# Antibody mutations against a DUF6894 domain

The target is a DUF6894 domain-containing protein from Rhizobiaceae.

Target sequence: MPRFFFHILTRTNIIRDEEGTDLTDLGAARSEAIKDARGMMSMAIREGRDLSHRHIEICDAVGTLLLKVAFSEAYEPGD

Starting antibody Fv, numbered sequentially along each chain: VH: EVQLVESGGGLVQPGGSLRLSCAASGFIFIYKSIHWVRQSPGKGLEWVARIKQLRQTTRYADSVKGRFTISADTSKNTAYLQMNSLRAEDTAIYYCSRVGDVRGLYFGYWGQGTLVTVSS VL: DIQMTQSPILLSASVGDRVTITCRASQDISNNLAWYQQRTNGSPRLLIYSASSLQSGVPSRFSGSRSGTDFTLTISSLQPEDEADYYCQQADSDPVTFGAGTKVEIK

Computed backbone of the complex, before any changes:
């Protein structure tokens, strides 16, 4: 089972994922990144902060970028 | 500095329950997984469970699935291992652990351990 | 699950001796292997990660190497404080698994 690494890009730094997670494929990895983004945004909104500018870079074990997921992809704009 | 402190171990009868705690400090708690690893004379070191807090996902060793539950309270920087339906083979020192500051599942930080004894 | 077979179970050596401990994985794990030291009444301590990388703060007399699925921890000159149990751990696939350990005693 391949291992994926989920680095969080903020305006000023990168919060690195050194542990990784074994997942079946890149589609599963994207779903996990969406859950991470939702978790962080939910906590931040309660404090009046907007994290929509952040991204998650999904990398493989050798550091190859496979997918970049914007936090704004974790929600749909309302009416 | 990173610190992990386990508590809640003790003597319990088979079929009983215990809740272990892992108090964490010196890092941003929600960004790191917390793992439980146990050590017994019969089986040596054995990974037990982990929680990824942001995803709210858990993983368990097959030997404890359905009996143990890992959780965390982010307001207290504390992870928990609820152990139900305890068996003699669950007797062990239980460590909480976190990966080191290197890439991979390498346990760079360990608590002191808490002893769980399951005996009639 | 990946089985880790560690040998010897017990090793007795004198201060200054070169000591080697081996660990064999049941399948290819690439370089995804760690070595831990555990002194009496202590918690495990990470020594080597990625088969051969020395963890910060670990003395340079410790080294690790790989040949296929065989992994070796070497202590180039055994010191009294190296009396401990040593464990390997694979980090290639969930669940991570450990060797049964090697006790190193000073004669």
């Amino acid at each position: 089972m391949p291992r994926f690494f989920f680095h969080i890009l903020t305006r000023t730094n990168i919060i690195r994922d050194e542990e990784g997670t074994d997942l079946t494929d890149l589609g599963a990895a994207r779903s996990e990144a969406i859950k991470d983004a939702r978790g962080m945004m939910s906590m931040a909104i309660r404090e009046g902060r907007d994290l929509s500018h952040r991204h998650i870079e999904i990398c493989d074990a050798v550091g190859t970028l496979l997918l970049k997921v914007a936090f704004s992809e974790a929600y749909e704009p309302g009416d | 500095e990173v610190q992990l402190v386990e508590s809640g171990g003790g003597l319990v009868q088979p079929g009983g329950s215990l809740r272990l705690s892992c108090a964490a400090s010196g890092f941003i708690f929600i960004y790191k997984s917390i793992h439980w690893v146990r050590q017994s004379p019969g089986k040596g070191l054995e990974w037990v469970a982990r929680i990824k807090q942001l995803r709210q996902t858990t993983r368990y060793a097959d030997s404890v699935k359905g009996r143990f539950t890992i959780s965390a309270d982010t307001s207290k920087n504390t992870a928990y291992l609820q152990m139900n339906s305890l068996r003699a083979e669950d007797t062990a020192i239980y460590y909480c652990s976190r990966v080191g500051d290197v890439r991979g599942l390498y346990f760079g930080y360990w608590g002191q351990g808490t002893l769980v004894t399951v005996s009639s | 699950d990946i089985q880790m077979t560690q040998s010897p179970i017990l090793l007795s050596a004198s201060v200054g001796d070169r000591v080697t401990i081996t660990c064999r994985a049941s399948q290819d794990i690439s370089n995804n292997l760690a070595w831990y030291q555990q002194r009496t009444n202590g918690s495990p301590r990470l020594l080597i990660y990625s088969a051969s990388s020395l963890q910060s703060g670990v003395p340079s007399r410790f080294s690790g190497s790989r040949s296929g699925t065989d992994f070796t921890l070497t202590i180039s000159s055994l010191q009294p404080e190296d009396e401990a149990d040593y464990y390997c751990q694979q980090a290639d696939s969930d669940p991570v698994t450990f060797g049964a350990g090697t006790k190193v005693e000073i004669k």

The structures and binding effects described here are inferred by computation, not observed in experiments.

## The heavy-chain loops

Heavy-chain R55L/G104S is expected to be a weaker binder than the starting design, our first incumbent. In CDR-H2, Arg55 forms salt bridges with target Glu32 and Asp36, which leucine cannot replace. The antibody settles into a different pose, with Leu55 against target Ile8 and Asp17. In CDR-H3, position 104 trades its backbone hydrogen bond with target Glu18 for bonds to Asp22. Either mutation could drive the shift.

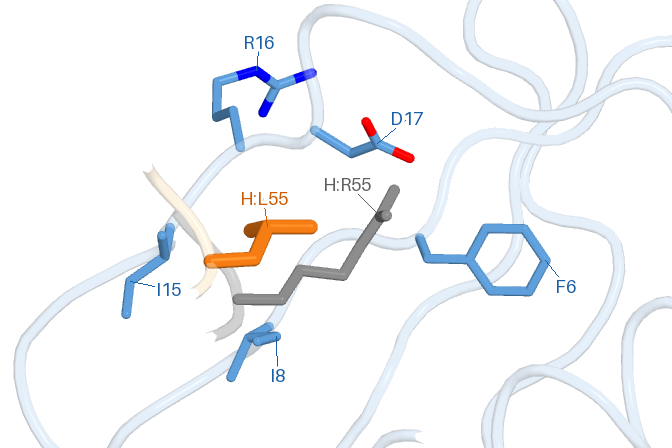
Heavy-chain R55L near target Ile8 and Asp17, with the old binder laid onto the new pose (old side chain gray, new one orange, target residues blue). Only one of the repeated predictions is pictured each time, with dashes for its possible hydrogen bonds; the text counts only contacts that most of the models share.

With heavy-chain V102H/R103V, predicted binding is reduced. Position 102 only grazes target Glu18 as either residue. Val103 keeps arginine's packing against target Phe5 but loses its contacts with Ala61, including a backbone hydrogen bond that a valine side chain cannot make. That loss is a plausible cause, though it is not isolated.

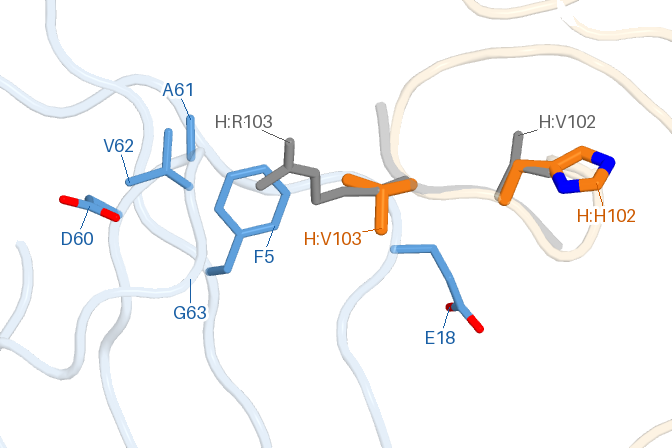
Heavy-chain V102H/R103V with target Phe5, Glu18 and Ala61.

Heavy-chain Y31R/R103T is expected to be a much weaker binder. No reliable pose emerges, so only the old contacts can guide us. Tyr31 in CDR-H1 lies against target Ile15, a nonpolar partner ill suited to a charge, and threonine may be too short to span Phe5 and Ala61 as Arg103 does.

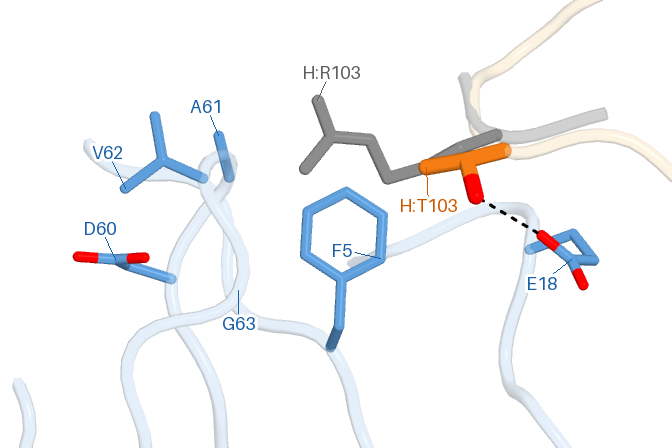
Heavy-chain R103T with target Phe5, Glu18 and Ala61.

Predicted binding is greatly reduced by heavy-chain T57Y/V99K, and the model cannot place the antibody with confidence. In the incumbent, Thr57 of CDR-H2 just brushes target Glu32, while Val99 of CDR-H3 rests against Glu19. Lysine beside glutamate sounds attractive, but both replacements are larger and may not fit.

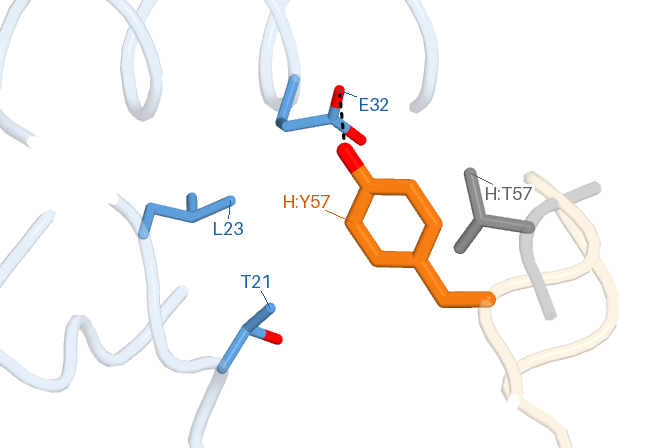
Heavy-chain T57Y with target Thr21, Leu23 and Glu32.

Heavy-chain G104R leaves predicted binding greatly reduced, with no dependable pose. Gly104 makes a backbone-to-backbone hydrogen bond with target Glu18. Such a close approach probably relies on glycine's small size or flexibility, neither of which arginine offers.

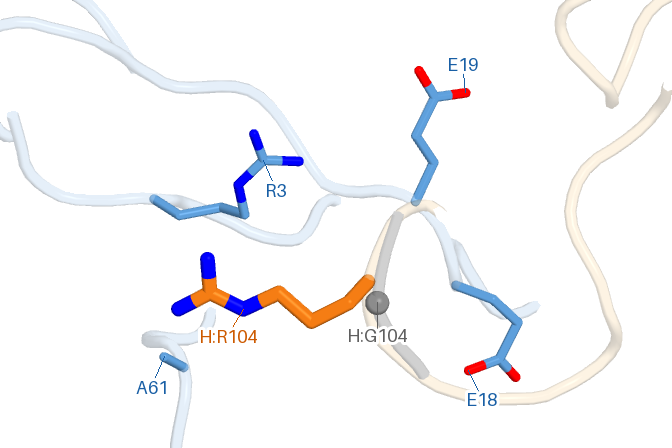
Heavy-chain G104R with target Arg3, Glu18, Glu19 and Ala61.

## Around the target's Glu18–Asp22 loop

When heavy-chain R59Y is paired with light-chain D92E, predicted binding is essentially unchanged. Arg59 in CDR-H2 hydrogen-bonds to the backbone of target Asp22, whereas tyrosine only skims Thr21. Position 92 in CDR-L3 has no persistent contact either way. Heavy-chain His35 and Arg50 gain packing against target Glu19, perhaps offsetting the lost bond.

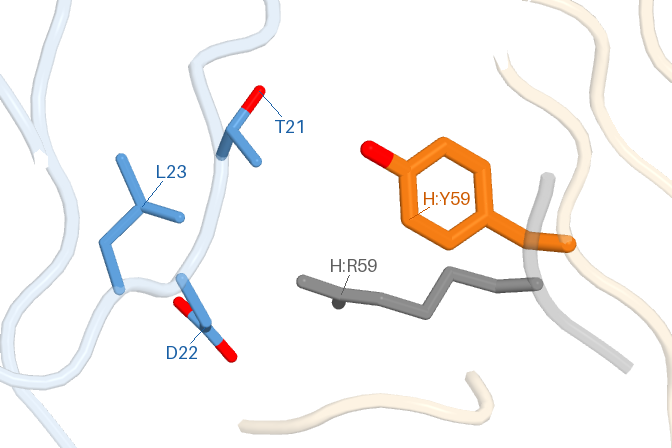
Heavy-chain R59Y with target Thr21, Asp22 and Leu23.

Heavy-chain I30V/K52Q is expected to bind about as well as the incumbent. Shortening Ile30 in CDR-H1 removes its contact with target Met43. In CDR-H2, Gln52 gives up lysine's salt bridge to target Glu19 and its hydrogen bonds to Gly20 and Thr21. Heavy-chain Arg50, however, takes over the bonds to Glu19 and Gly20, suggesting that one cation can stand in for another here.

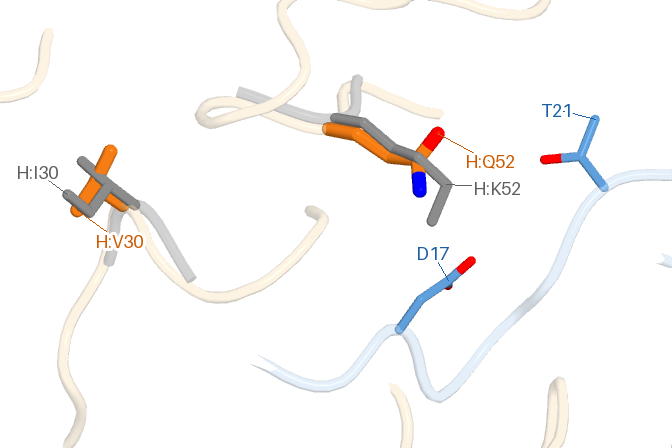
Heavy-chain I30V/K52Q with target Asp17 and Thr21, the old binder laid onto the new pose.

For heavy-chain G104R/L105M, predicted binding is sharply reduced. The incumbent's Gly104 bonds to target Glu18 and its Leu105 packs against Glu19, but the mutant has no trustworthy pose. G104R alone does the same, so we learn little about methionine.

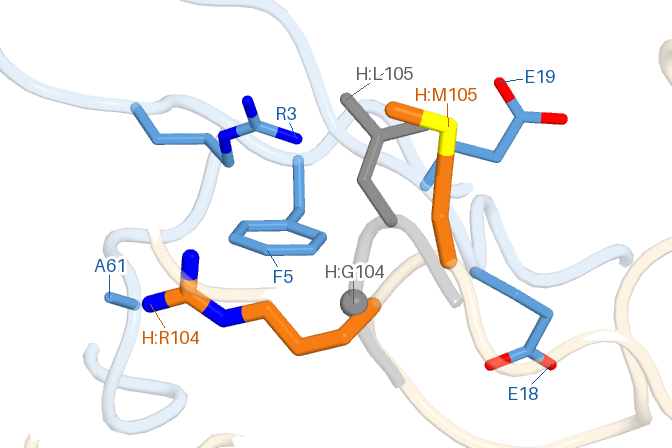
Heavy-chain G104R/L105M with target Phe5, Glu18 and Glu19.

## CDR-H3 and CDR-L3

Combining heavy-chain R103H with light-chain D92Y, predicted binding is improved, and this mutant becomes the incumbent. His103 retains the packing on target Phe5 and the hydrogen bond to the Ala61 backbone, so a compact ring can do much of arginine's job. Tyr92 makes no stable contact, although it removes a negative charge facing an acid-rich site. Heavy-chain Arg50 also gains a salt bridge to target Glu19. The credit cannot be divided between the mutations.

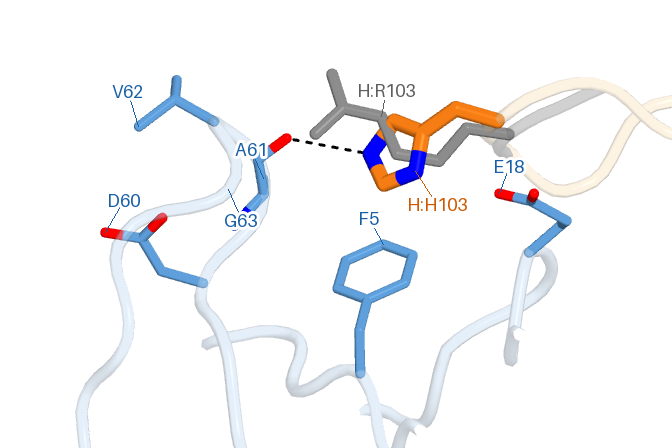
Heavy-chain R103H with target Phe5, Glu18 and Ala61.

Heavy-chain L105I with light-chain D94N is expected to be a stronger binder, and both mutations are carried forward. Ile105 packs against target Glu19 as leucine does. Asp94 has a salt bridge to target Arg3 but sits close to the like charge of Asp22. Neutral Asn94 gives up the bridge and hydrogen-bonds to Asp22 without that repulsion. This may explain the gain, though Ile105 could contribute, and heavy-chain Tyr31 and Leu54 add packing on target Met40 and Gly39, respectively.

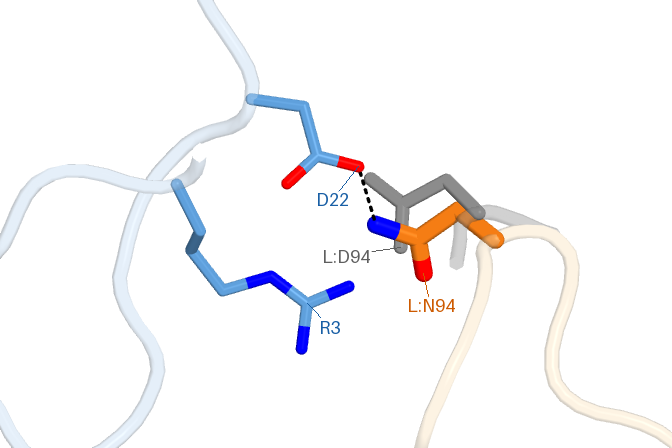
Light-chain D94N with target Arg3 and Asp22.

After light-chain Y92K, predicted binding is about the same, so Tyr92 stays. By now position 92 hydrogen-bonds to target Arg3 through its own backbone. Lysine keeps that bond, consistent with the side chain playing little direct part.

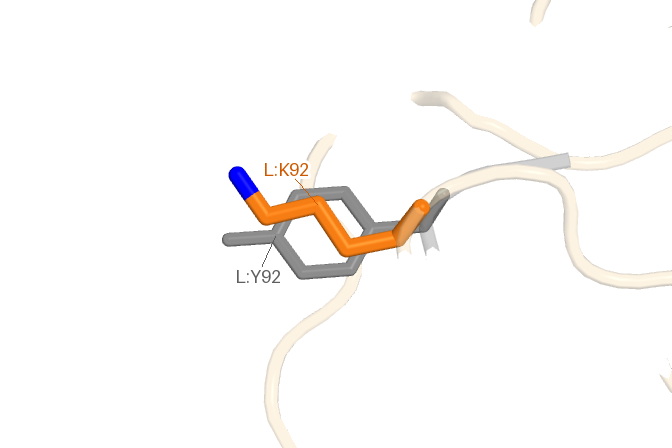
Light-chain Y92K, with no target residue near enough to be drawn.

Light-chain N94Y is expected to be a weaker binder. Tyrosine bonds to target Glu19 in place of Asp22, and heavy-chain Arg50 regains its bridge to Glu19. These additions apparently do not make up for losing a short polar side chain matched to Asp22.

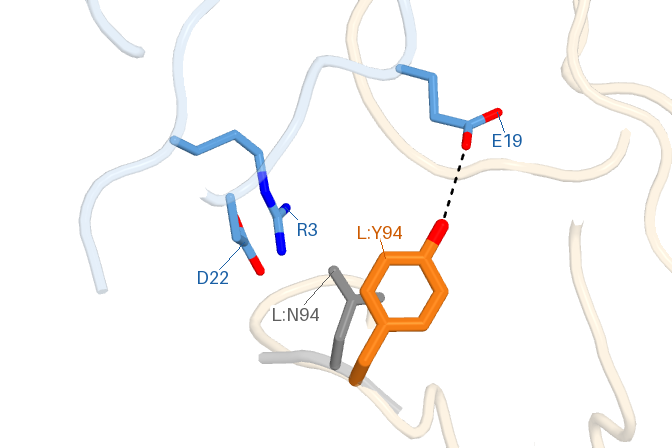
Light-chain N94Y with target Arg3, Glu19 and Asp22.

## CDR-H2 and the target's helix

Heavy-chain R55P leaves predicted binding roughly unchanged, and the incumbent stands. Proline loses the salt bridges to target Glu32 and Asp36 but packs against Phe6, Thr21 and Glu32. Nearby, heavy-chain Arg50 bridges to target Glu19 while Lys52 switches to Asp17. Packing and rearrangement seem able to compensate for the missing charge.

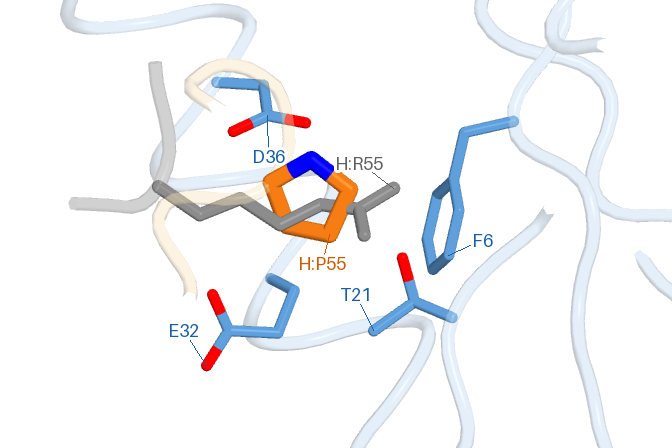
Heavy-chain R55P with target Phe6, Thr21, Glu32 and Asp36, the old binder laid onto the new pose.

With heavy-chain R55K, predicted binding is reduced. Lysine keeps the bridge to target Asp36 but loses contact with Glu32 and the hydrogen bond to Thr21, and heavy-chain Leu54 slips off target Gly39. Arginine and proline both touch Glu32, so that contact may matter more than simply keeping a positive charge.

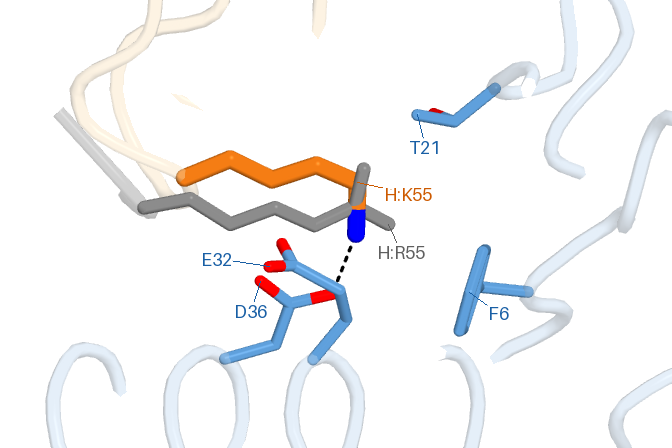
Heavy-chain R55K with target Phe6, Thr21, Glu32 and Asp36.

## The surroundings of target Glu18 and Glu19

Heavy-chain S33A is expected to be a stronger binder and becomes the incumbent. Ser33 in CDR-H1 hydrogen-bonds to target Glu19, which alanine scarcely touches, so the local change does not explain the gain. The neighbors may: heavy-chain Arg50 replaces Lys52 as the salt-bridge partner of Glu19, Lys52 bonds to target Thr21, and heavy-chain Lys32 reaches the backbone of target Arg16.

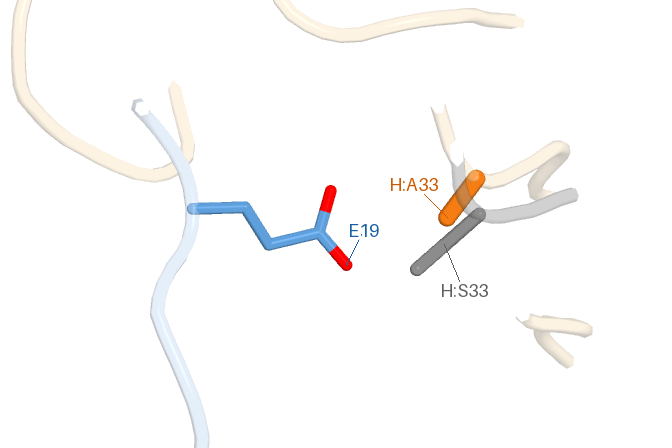
Heavy-chain S33A with target Glu19.

Heavy-chain H35S is expected to be a far weaker binder. His35 in CDR-H1 also hydrogen-bonds to target Glu19, and the shorter serine makes no lasting contact. Extra packing by heavy-chain Arg55 on target Glu32 and Asp36 does not compensate. Unlike Ser33, this partner of Glu19 appears hard to spare, at least with Ala33 in place.

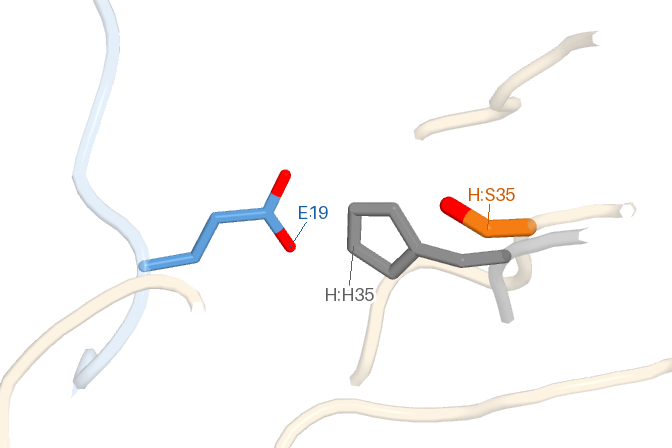
Heavy-chain H35S with target Glu19.

For heavy-chain H103S with light-chain N94T, predicted binding is reduced. Thr94 preserves the hydrogen bond to target Asp22. Ser103 only grazes target Phe5 and Glu18, losing histidine's packing and its bonds to Glu18 and Ala61. That makes position 103 the likelier cause, though the mutations are not tested separately.

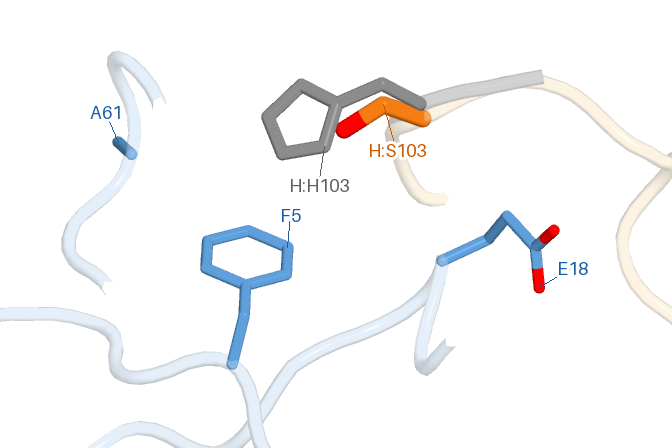
Heavy-chain H103S with target Phe5, Glu18 and Ala61.

## The resulting interface

The best design carries heavy-chain S33A/R103H/L105I and light-chain D92Y/D94N. It has a confidently modelled interface and is expected to be a much stronger binder than the starting design.

Its sequence: VH: EVQLVESGGGLVQPGGSLRLSCAASGFIFIYKAIHWVRQSPGKGLEWVARIKQLRQTTRYADSVKGRFTISADTSKNTAYLQMNSLRAEDTAIYYCSRVGDVHGIYFGYWGQGTLVTVSS VL: DIQMTQSPILLSASVGDRVTITCRASQDISNNLAWYQQRTNGSPRLLIYSASSLQSGVPSRFSGSRSGTDFTLTISSLQPEDEADYYCQQAYSNPVTFGAGTKVEIK

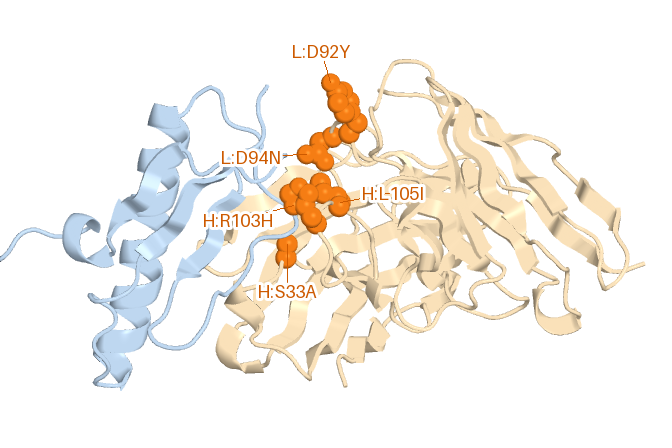
The whole final complex, with the target pale blue, the binder pale orange and side chains that differ from the start as orange spheres.

The predictions favor a binder built around target Glu19, with heavy-chain His35 as a hydrogen-bond partner, a nearby cation such as Arg50, nonpolar packing from Val99 and Ile105, and alanine over serine at 33. Beside these, heavy-chain Gly104 pairs with the backbone of target Glu18. Heavy-chain position 103 seems to need a side chain that both covers target Phe5 and bonds to Ala61, as histidine does. Target Asp22 appears to suit a small, neutral polar partner such as light-chain Asn94, while light-chain position 92 accepts tyrosine or lysine.

On the helical side, heavy-chain Ile30 and Leu54 supply packing against target Met43 and Met40, and heavy-chain position 55 fares better with arginine or proline than with lysine. The predictions argue against arginine at heavy-chain 104, serine at heavy-chain 35 and tyrosine at light-chain 94. Less certainly, since they come only in paired mutations, short side chains at heavy-chain 103 and added bulk at heavy-chain 57 and 99 are also disfavored.